# Mutating a minibinder against a glyoxalase-family protein

The target is a glyoxalase/bleomycin resistance protein/dioxygenase from Pseudomonadota.

Target sequence: MKYSVSIDVPDLAKGIAFYTDVFGVQEVARPIDVYAVLRGSGGQAFGIIQKPEGSEPAPETDDRRHYTRHWTPVHMDIEVDDFDATLDRLTAAGGTVEQVFDMENRPKTAFCADPFGNGFCLMETRD

Starting binder: GLIFKSLFFVEKDGELYFEVTVELDGEEIIVYLFYSKENKDFKKVEGESEDGNYELSEDEVEEIYESMIEYLLNI

Computed backbone of the complex, before any changes:
């Protein structure tokens, strides 16, 4: 089984800037003007694609793309080396920290969102 | 004709490429689109069928690229 992950954003430049500023990802491909491939330090890549607000997410649906935060049954877990610094960059770049779990003798975790309504879990690397 | 089936991002031996699966005239072809970061474009294209290396014509490469763009814009 193979899979890939793509993140929809309303503005590609703003989307790339957010993930670059927060996570230090590198843009490794831009096959078309509205689609980029970003890669983290762990070598895993994900796509980021510009889709207009209000656009149709699938054929023959009443649903429309809205870049407001909402719960979805799927999210990414993003593991980082410096959890507290990453949270600071996340907030400064326009993301949201929704809840932090800082339990003794456990890696820190946080429920977060990018500025485009995409939720993710931030996780502290454990040695 | 050409039927577009899938696209994946792959890194192998320090290179990034898109692994695209198409059906071309009834034959399944795996197409490797190697990306040049320096040129911001694809630097080479290789095809593979069940029988091994598949030599893609220039017209086939263009059709595959156009189909990939359409796929990306519509998903």
């Amino acid at each position: 089984m193979k899979y890939s992950v793509s993140i929809d954003v309303p503005d590609l430049a703003k989307g790339i800037a957010f993930y670059t500023d927060v996570f230090g990802v590198q843009e490794v491909a831009r096959p078309i003007d509205v689609y980029a491939v970003l890669r983290g330090s762990g070598g895993q890549a994900f796509g980021i694609i510009q889709k207009p607000e209000g656009s149709e997410p699938a054929p023959e649906t009443d649903d429309r793309r809205h870049y407001t935060r909402h719960w979805t049954p799927v999210h990414m877990d993003i593991e980082v080396d410096d959890f507290d610094a990453t949270l600071d960059r996340l907030t400064a770049a326009g993301g949201t920290v929704e809840q932090v779990f800082d339990m003794e003798n456990r890696p820190k975790t946080a429920f977060c969102a990018d500025p485009f309504g995409n939720g993710f879990c931030l996780m502290e690397t454990r040695d | 004709g050409l039927i577009f089936k899938s696209l994946f991002f792959v890194e192998k031996d320090g290179e990034l490429y898109f692994e695209v699966t198409v059906e071309l005239d009834g034959e399944e072809i795996i197409v490797y689109l190697f990306y040049s970061k320096e040129n911001k474009d694809f630097k080479k294209v290789e095809g593979e069928s069940e029988d091994g290396n598949y030599e893609l014509s220039e017209d086939e490469v263009e059709e595959i690229y156009e189909s990939m763009i359409e796929y990306l814009l519509n998903i």

All structures and binding outcomes here are computed predictions, with no measured affinities behind them.

## The binder's strands and the surface around target P31

The first mutant combines F18N, E19W and I69D, and predicted affinity falls. In the parent, the best design so far, F18 on strand 2 covers target A29, P31, Y35 and V37, E19 pairs with target K2, and helix residue I69 meets target I32. The mutant cannot be placed reliably, perhaps because two greasy contacts turn polar while a salt bridge disappears.

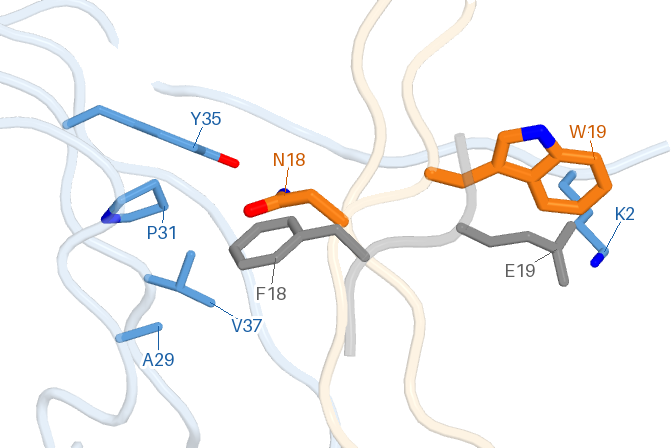
F18N and E19W near target K2, A29, P31, Y35 and V37, with old side chains gray, new ones orange and target residues blue. Each close-up shows one of several predicted models, with close polar atoms joined by dashes; only those that persist from model to model count as bonds in the text.

L7Y, E11D, E19L and Y65F together are predicted to be damaging. Binder L7 only grazes target S4, but the other substitutions shorten the acid paired with target R39, remove the charge facing target K2, and delete the hydroxyl bonded to target P31's backbone. With the new binding mode uncertain, no single cause stands out.

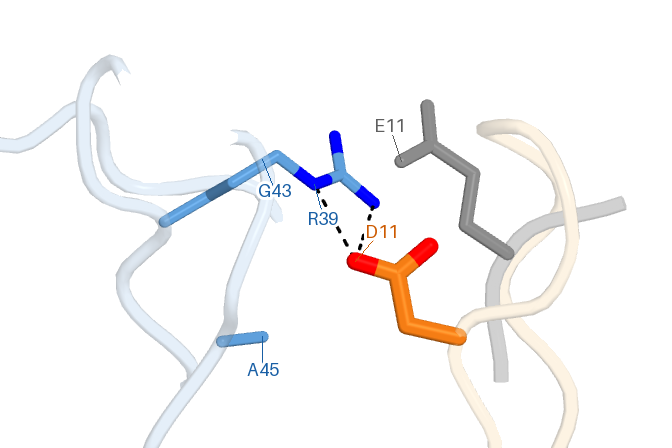
E11D beside target R39, G43 and A45.

With L7M, F18L, Y35I and I75R, predicted affinity drops. The binder's own Y35, on strand 3, lies against target A29 and R30 and hydrogen-bonds to the latter's backbone. Isoleucine cannot make that side-chain bond, and leucine offers less surface than F18, though no dependable complex emerges to check either explanation.

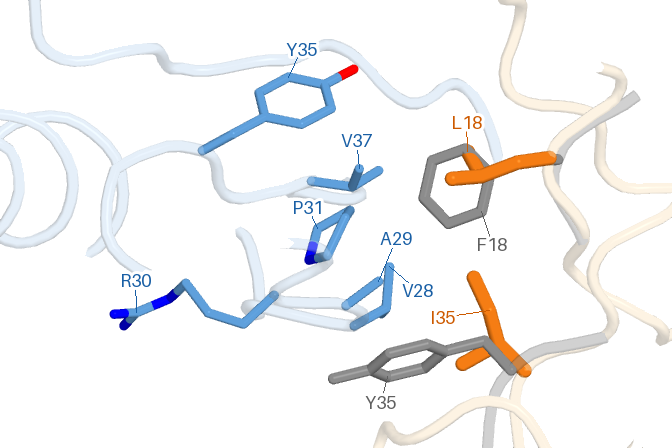
Y35I and F18L with target V28, A29, R30, P31, Y35 and V37.

The mutant carrying F8Y, F18V, Y35M and I69V is predicted to be damaging. It adds a hydroxyl to the ring beside target K2 and Y3, and shrinks three side chains around target A29 to I32. Its position is unresolved, but hydrophobic character without enough bulk may be insufficient here.

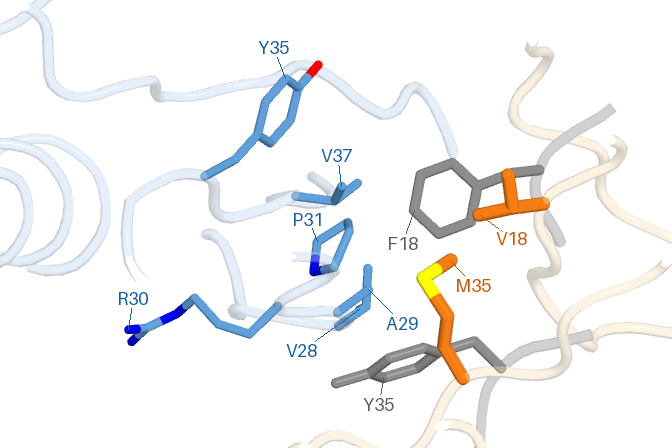
Y35M and F18V near target A29, R30, P31 and V37.

Next come F9V, E19K, Y35F and N74L, and predicted affinity declines. The parent's F9 reaches from strand 1 to target S4, V37 and G47, a span valine probably cannot cover. The mutant also reverses the charge facing target K2 and removes binder Y35's hydroxyl, and its docking is too uncertain to separate these effects.

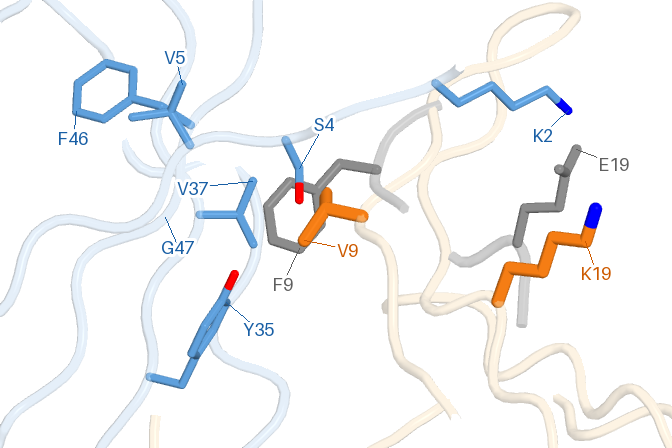
F9V and E19K near target K2, S4, V37 and G47.

Combining L16G, F18W, F42Y and Y65F lowers predicted affinity. Glycine removes the side chain resting on target V28, while the other three substitutions alter residues that meet target P31. Lost packing or crowding could be responsible, but there is no trustworthy arrangement to inspect.

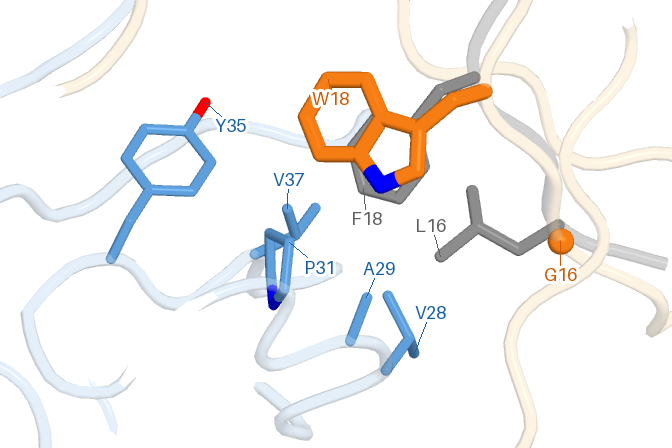
F18W and L16G with target V28, A29, P31, Y35 and V37.

Y35W with K37E is predicted to be tolerated, leaving the outcome about unchanged. Binder W35 extends its contact to target P31 and shifts its backbone-directed hydrogen bond from target R30 to V28. Binder E37 trades lysine's bond to target E27's backbone for contact with target V28 and a salt bridge to R39, while binder Y65 loses its hydrogen bond. Gains and losses seem to cancel, and the starting design remains the parent.

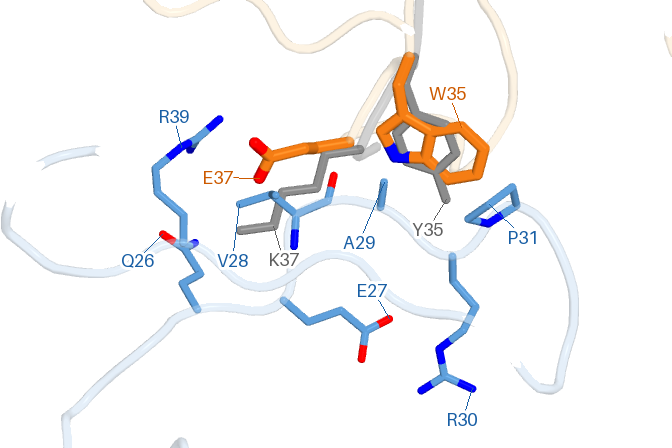
Y35W and K37E along target E27 to P31 and R39.

## The helix end and the edge of the sheet

The combination E11L, Y35W and L73Y is predicted to be advantageous and becomes the parent. Binder L11 gives up the salt bridge but lies against target R39 and A45, and W35 repeats its previous contacts. Where L73 offered only a backbone bond to target K51, Y73 also covers target I32 and V34 and hydrogen-bonds to D33. Tyrosine suits this mixed greasy and acidic loop, although its contribution is not isolated.

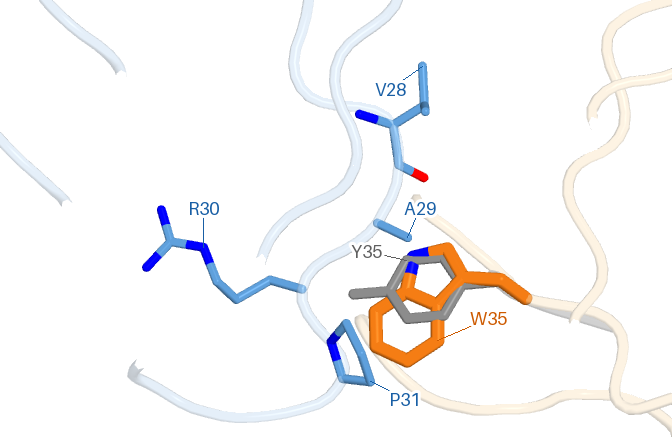
Y35W beside target V28, A29, R30 and P31.

On this parent, L16D, G47Q, Y73K and I75K reduce predicted affinity. Binder D16 gains a salt bridge to target R39 but abandons target V28, A29 and V37, and K73 loses tyrosine's contacts with target I32 to V34. Binder K75 adds a hydrogen bond to target S6, Q47 makes no lasting contact, and F9 shifts away from target S4, F46 and G47. The new polar bonds apparently cannot repay the lost packing.

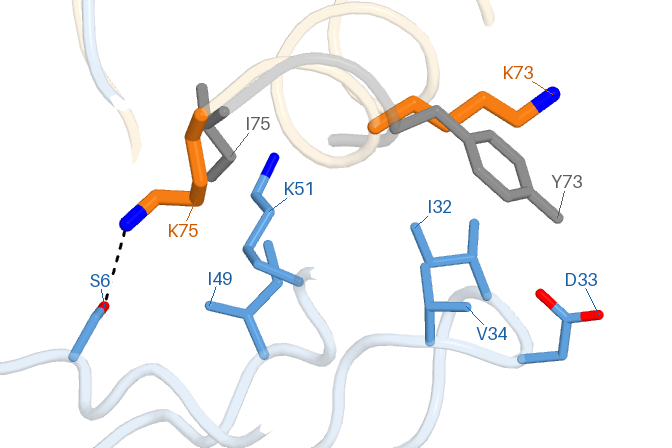
I75K and Y73K with target S6, I32, D33, V34, I49 and K51.

Predicted affinity also falls with F9W, L16I and E19R. Binder I16 keeps leucine's partners, and W9 gains a hydrogen bond to target Y35 but loses target G47. Binder R19 turns the salt bridge with target K2 into a like-charge encounter. That repulsion may contribute, as may the lost contacts of binder F8 with target Y3 and binder F18 with target Y35.

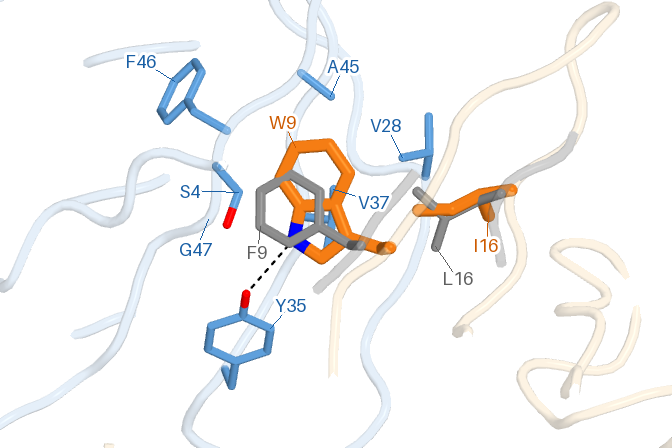
F9W and L16I near target S4, V28, Y35, V37 and G47.

F8V with F18D is predicted to be severely damaging. Valine reduces the surface offered to target K2 and Y3, and aspartate brings a charge to the hydrophobic patch that F18 covers. The cost of stripping water from that charge is a plausible cause, though the complex is no longer well defined.

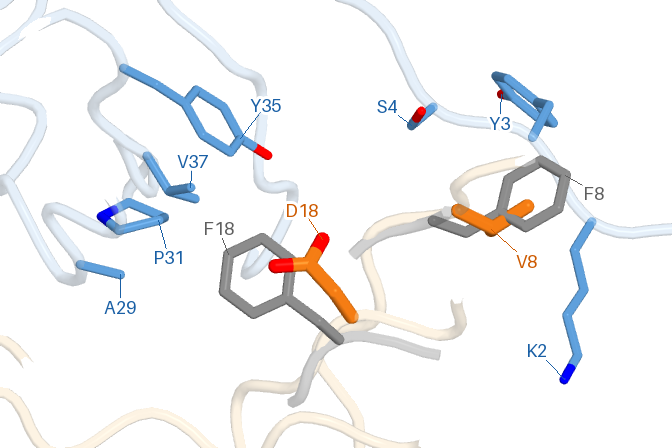
F18D and F8V with target K2, Y3, A29, P31, Y35 and V37.

The pair F9M and Y73H brings predicted affinity down. Flexible methionine replaces a flat ring that touches five target residues, and histidine is shorter and more polar than the tyrosine on target I32 and V34. Either could loosen the fit, and no convincing placement distinguishes them.

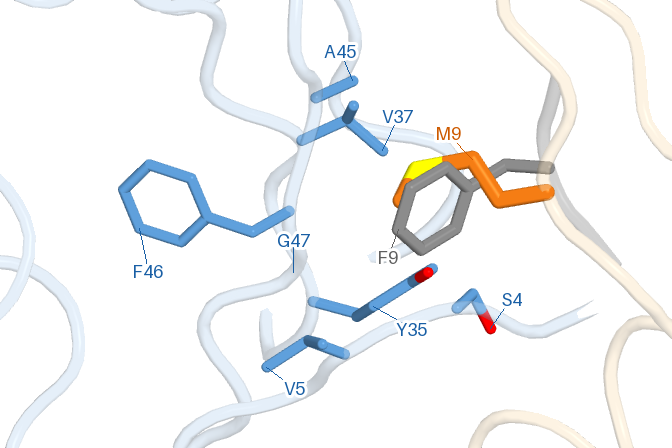
F9M near target S4, V37, A45, F46 and G47.

With I69G, Y73I and N74P, predicted affinity falls sharply. Glycine removes a contact with target I32, and isoleucine cannot hydrogen-bond to target D33. Glycine and proline also tend to destabilize helices, so the binder's helix end may fray, although the mutant's arrangement remains unclear.

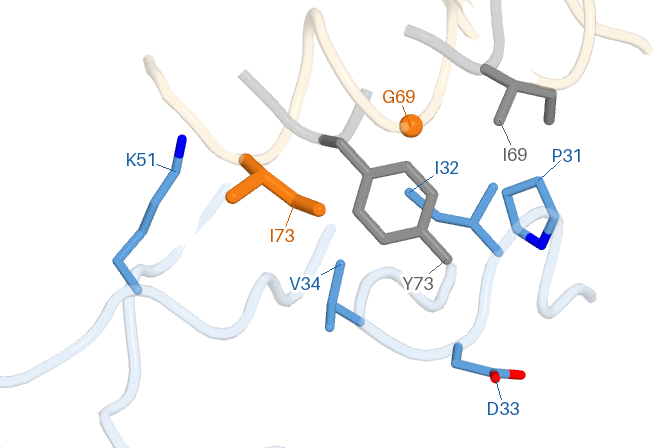
Y73I and I69G beside target P31 to V34 and K51.

## The rim around target E27, R39 and K2

Predicted affinity rises with F8L, K37E, K40R and I75Q, and all four carry forward. Binder E37 again pairs with target R39, and R40 forms a salt bridge to target E27 where lysine had no steady partner. Binder L8 only brushes the target, while Q75 leaves target I49 but bonds through its backbone to target K51 and R65. Complementary charges may explain the gain, though K37E brought no net benefit alongside Y35W earlier.

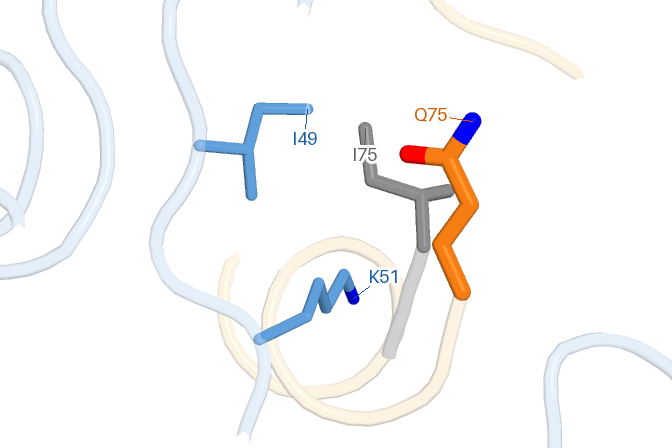
I75Q near target I49 and K51.

Adding L11Q, F18A, E19T and E37D is predicted to be highly damaging. Alanine strips away the ring over target P31 and V37, threonine removes the charge facing target K2, and both binder residues meeting target R39 change. The binding geometry is uncertain, but the missing ring is a likely contributor.

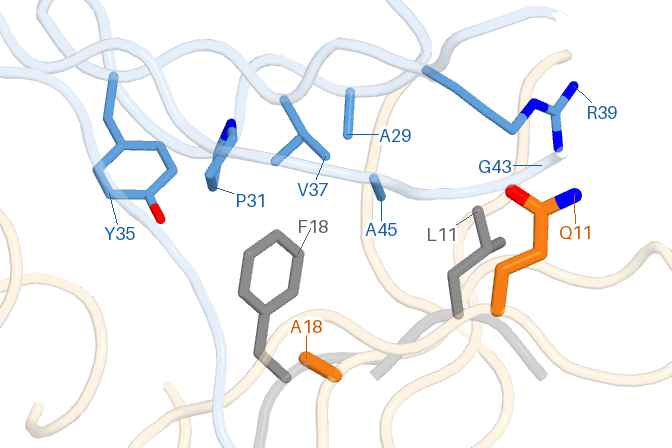
L11Q and F18A with target A29, P31, Y35, V37, R39 and A45.

F9Y, L11I, F18A and Y73H send predicted affinity steeply down. Three aromatic contacts change together: a hydroxyl is added to the ring beside target V37 and F46, the ring over target P31 goes, and the one on target I32 shrinks. No reliable complex results, and F18A is again a suspect.

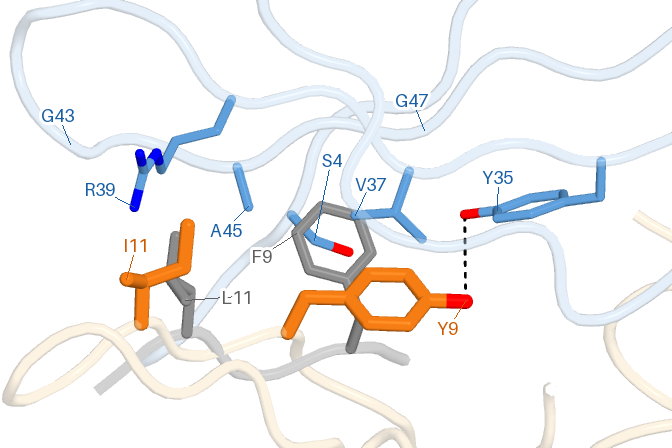
F9Y and L11I near target S4, V37, R39 and A45.

F42Y and N53D are predicted to be advantageous, giving a new parent. Neither new side chain holds a steady target contact, although F42 touched target P31. Elsewhere, binder F9, L11 and I69 each gain a neighbour, while F18 loses one and W35 loses both a neighbour and its hydrogen bond. These contacts do not readily explain the improvement.

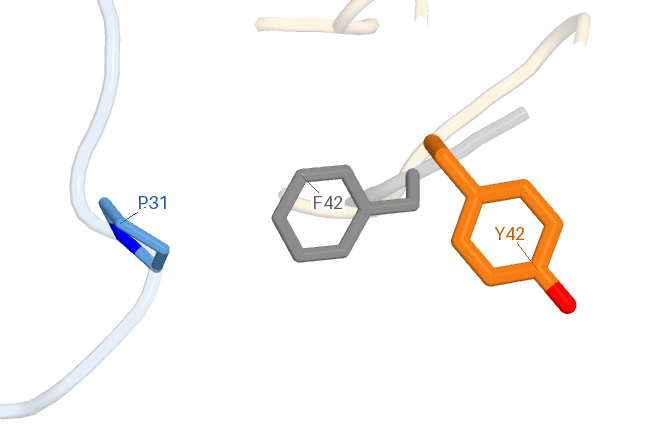
F42Y beside target P31.

With L11F, E19L, Y32R and S36D, predicted affinity rises, and the substitutions are kept. Binder F11 lies against target V28 and R39 instead of R39 and A45, and L8 and F18 recover contact with target Y3 and Y35, respectively. Binder R32 and D36 have no steady partners. Broader packing may outweigh the salt bridge to target K2 that L19 gives up, and a new like-charge approach between binder E37 and target E27.

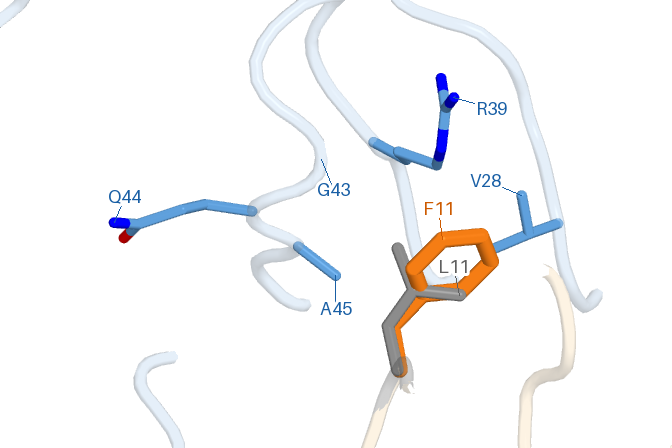
L11F with target V28, R39 and A45.

## The whole interface

This last mutant is the best overall, with a confidently modelled interface and predicted binding far better than the starting design's.

Final binder: GLIFKSLLFVFKDGELYFLVTVELDGEEIIVRLFWDEENRDYKKVEGESEDGDYELSEDEVEEIYESMIEYLYNQ

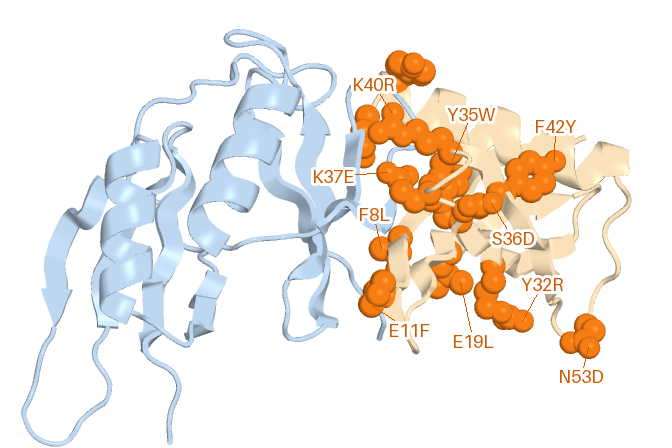
The final complex, with the target pale blue, the binder pale orange and side chains that differ from the start as orange spheres.

The predictions favor a broad hydrophobic core. Binder F9 covers target S4, V37 and A45 to G47, F18 covers target A29, P31, Y35 and V37, and L16 meets target V28, A29 and V37. Every mutant replacing one of these three fares worse, although always with other substitutions present. Beside them, binder F11 and W35 supply rings against target V28 and R39, and A29 and P31, respectively.

On the helix, the predictions favor hydrophobic I69 and L72 against target P31 and I32, plus tyrosine at 73 to combine packing with a hydrogen bond to target D33. At the rim, they favor binder R40 opposite target E27, while the starting salt bridges to target K2 and R39 appear dispensable. They argue against small or charged residues in the core, a positive charge facing target K2, and glycine or proline near the helix end.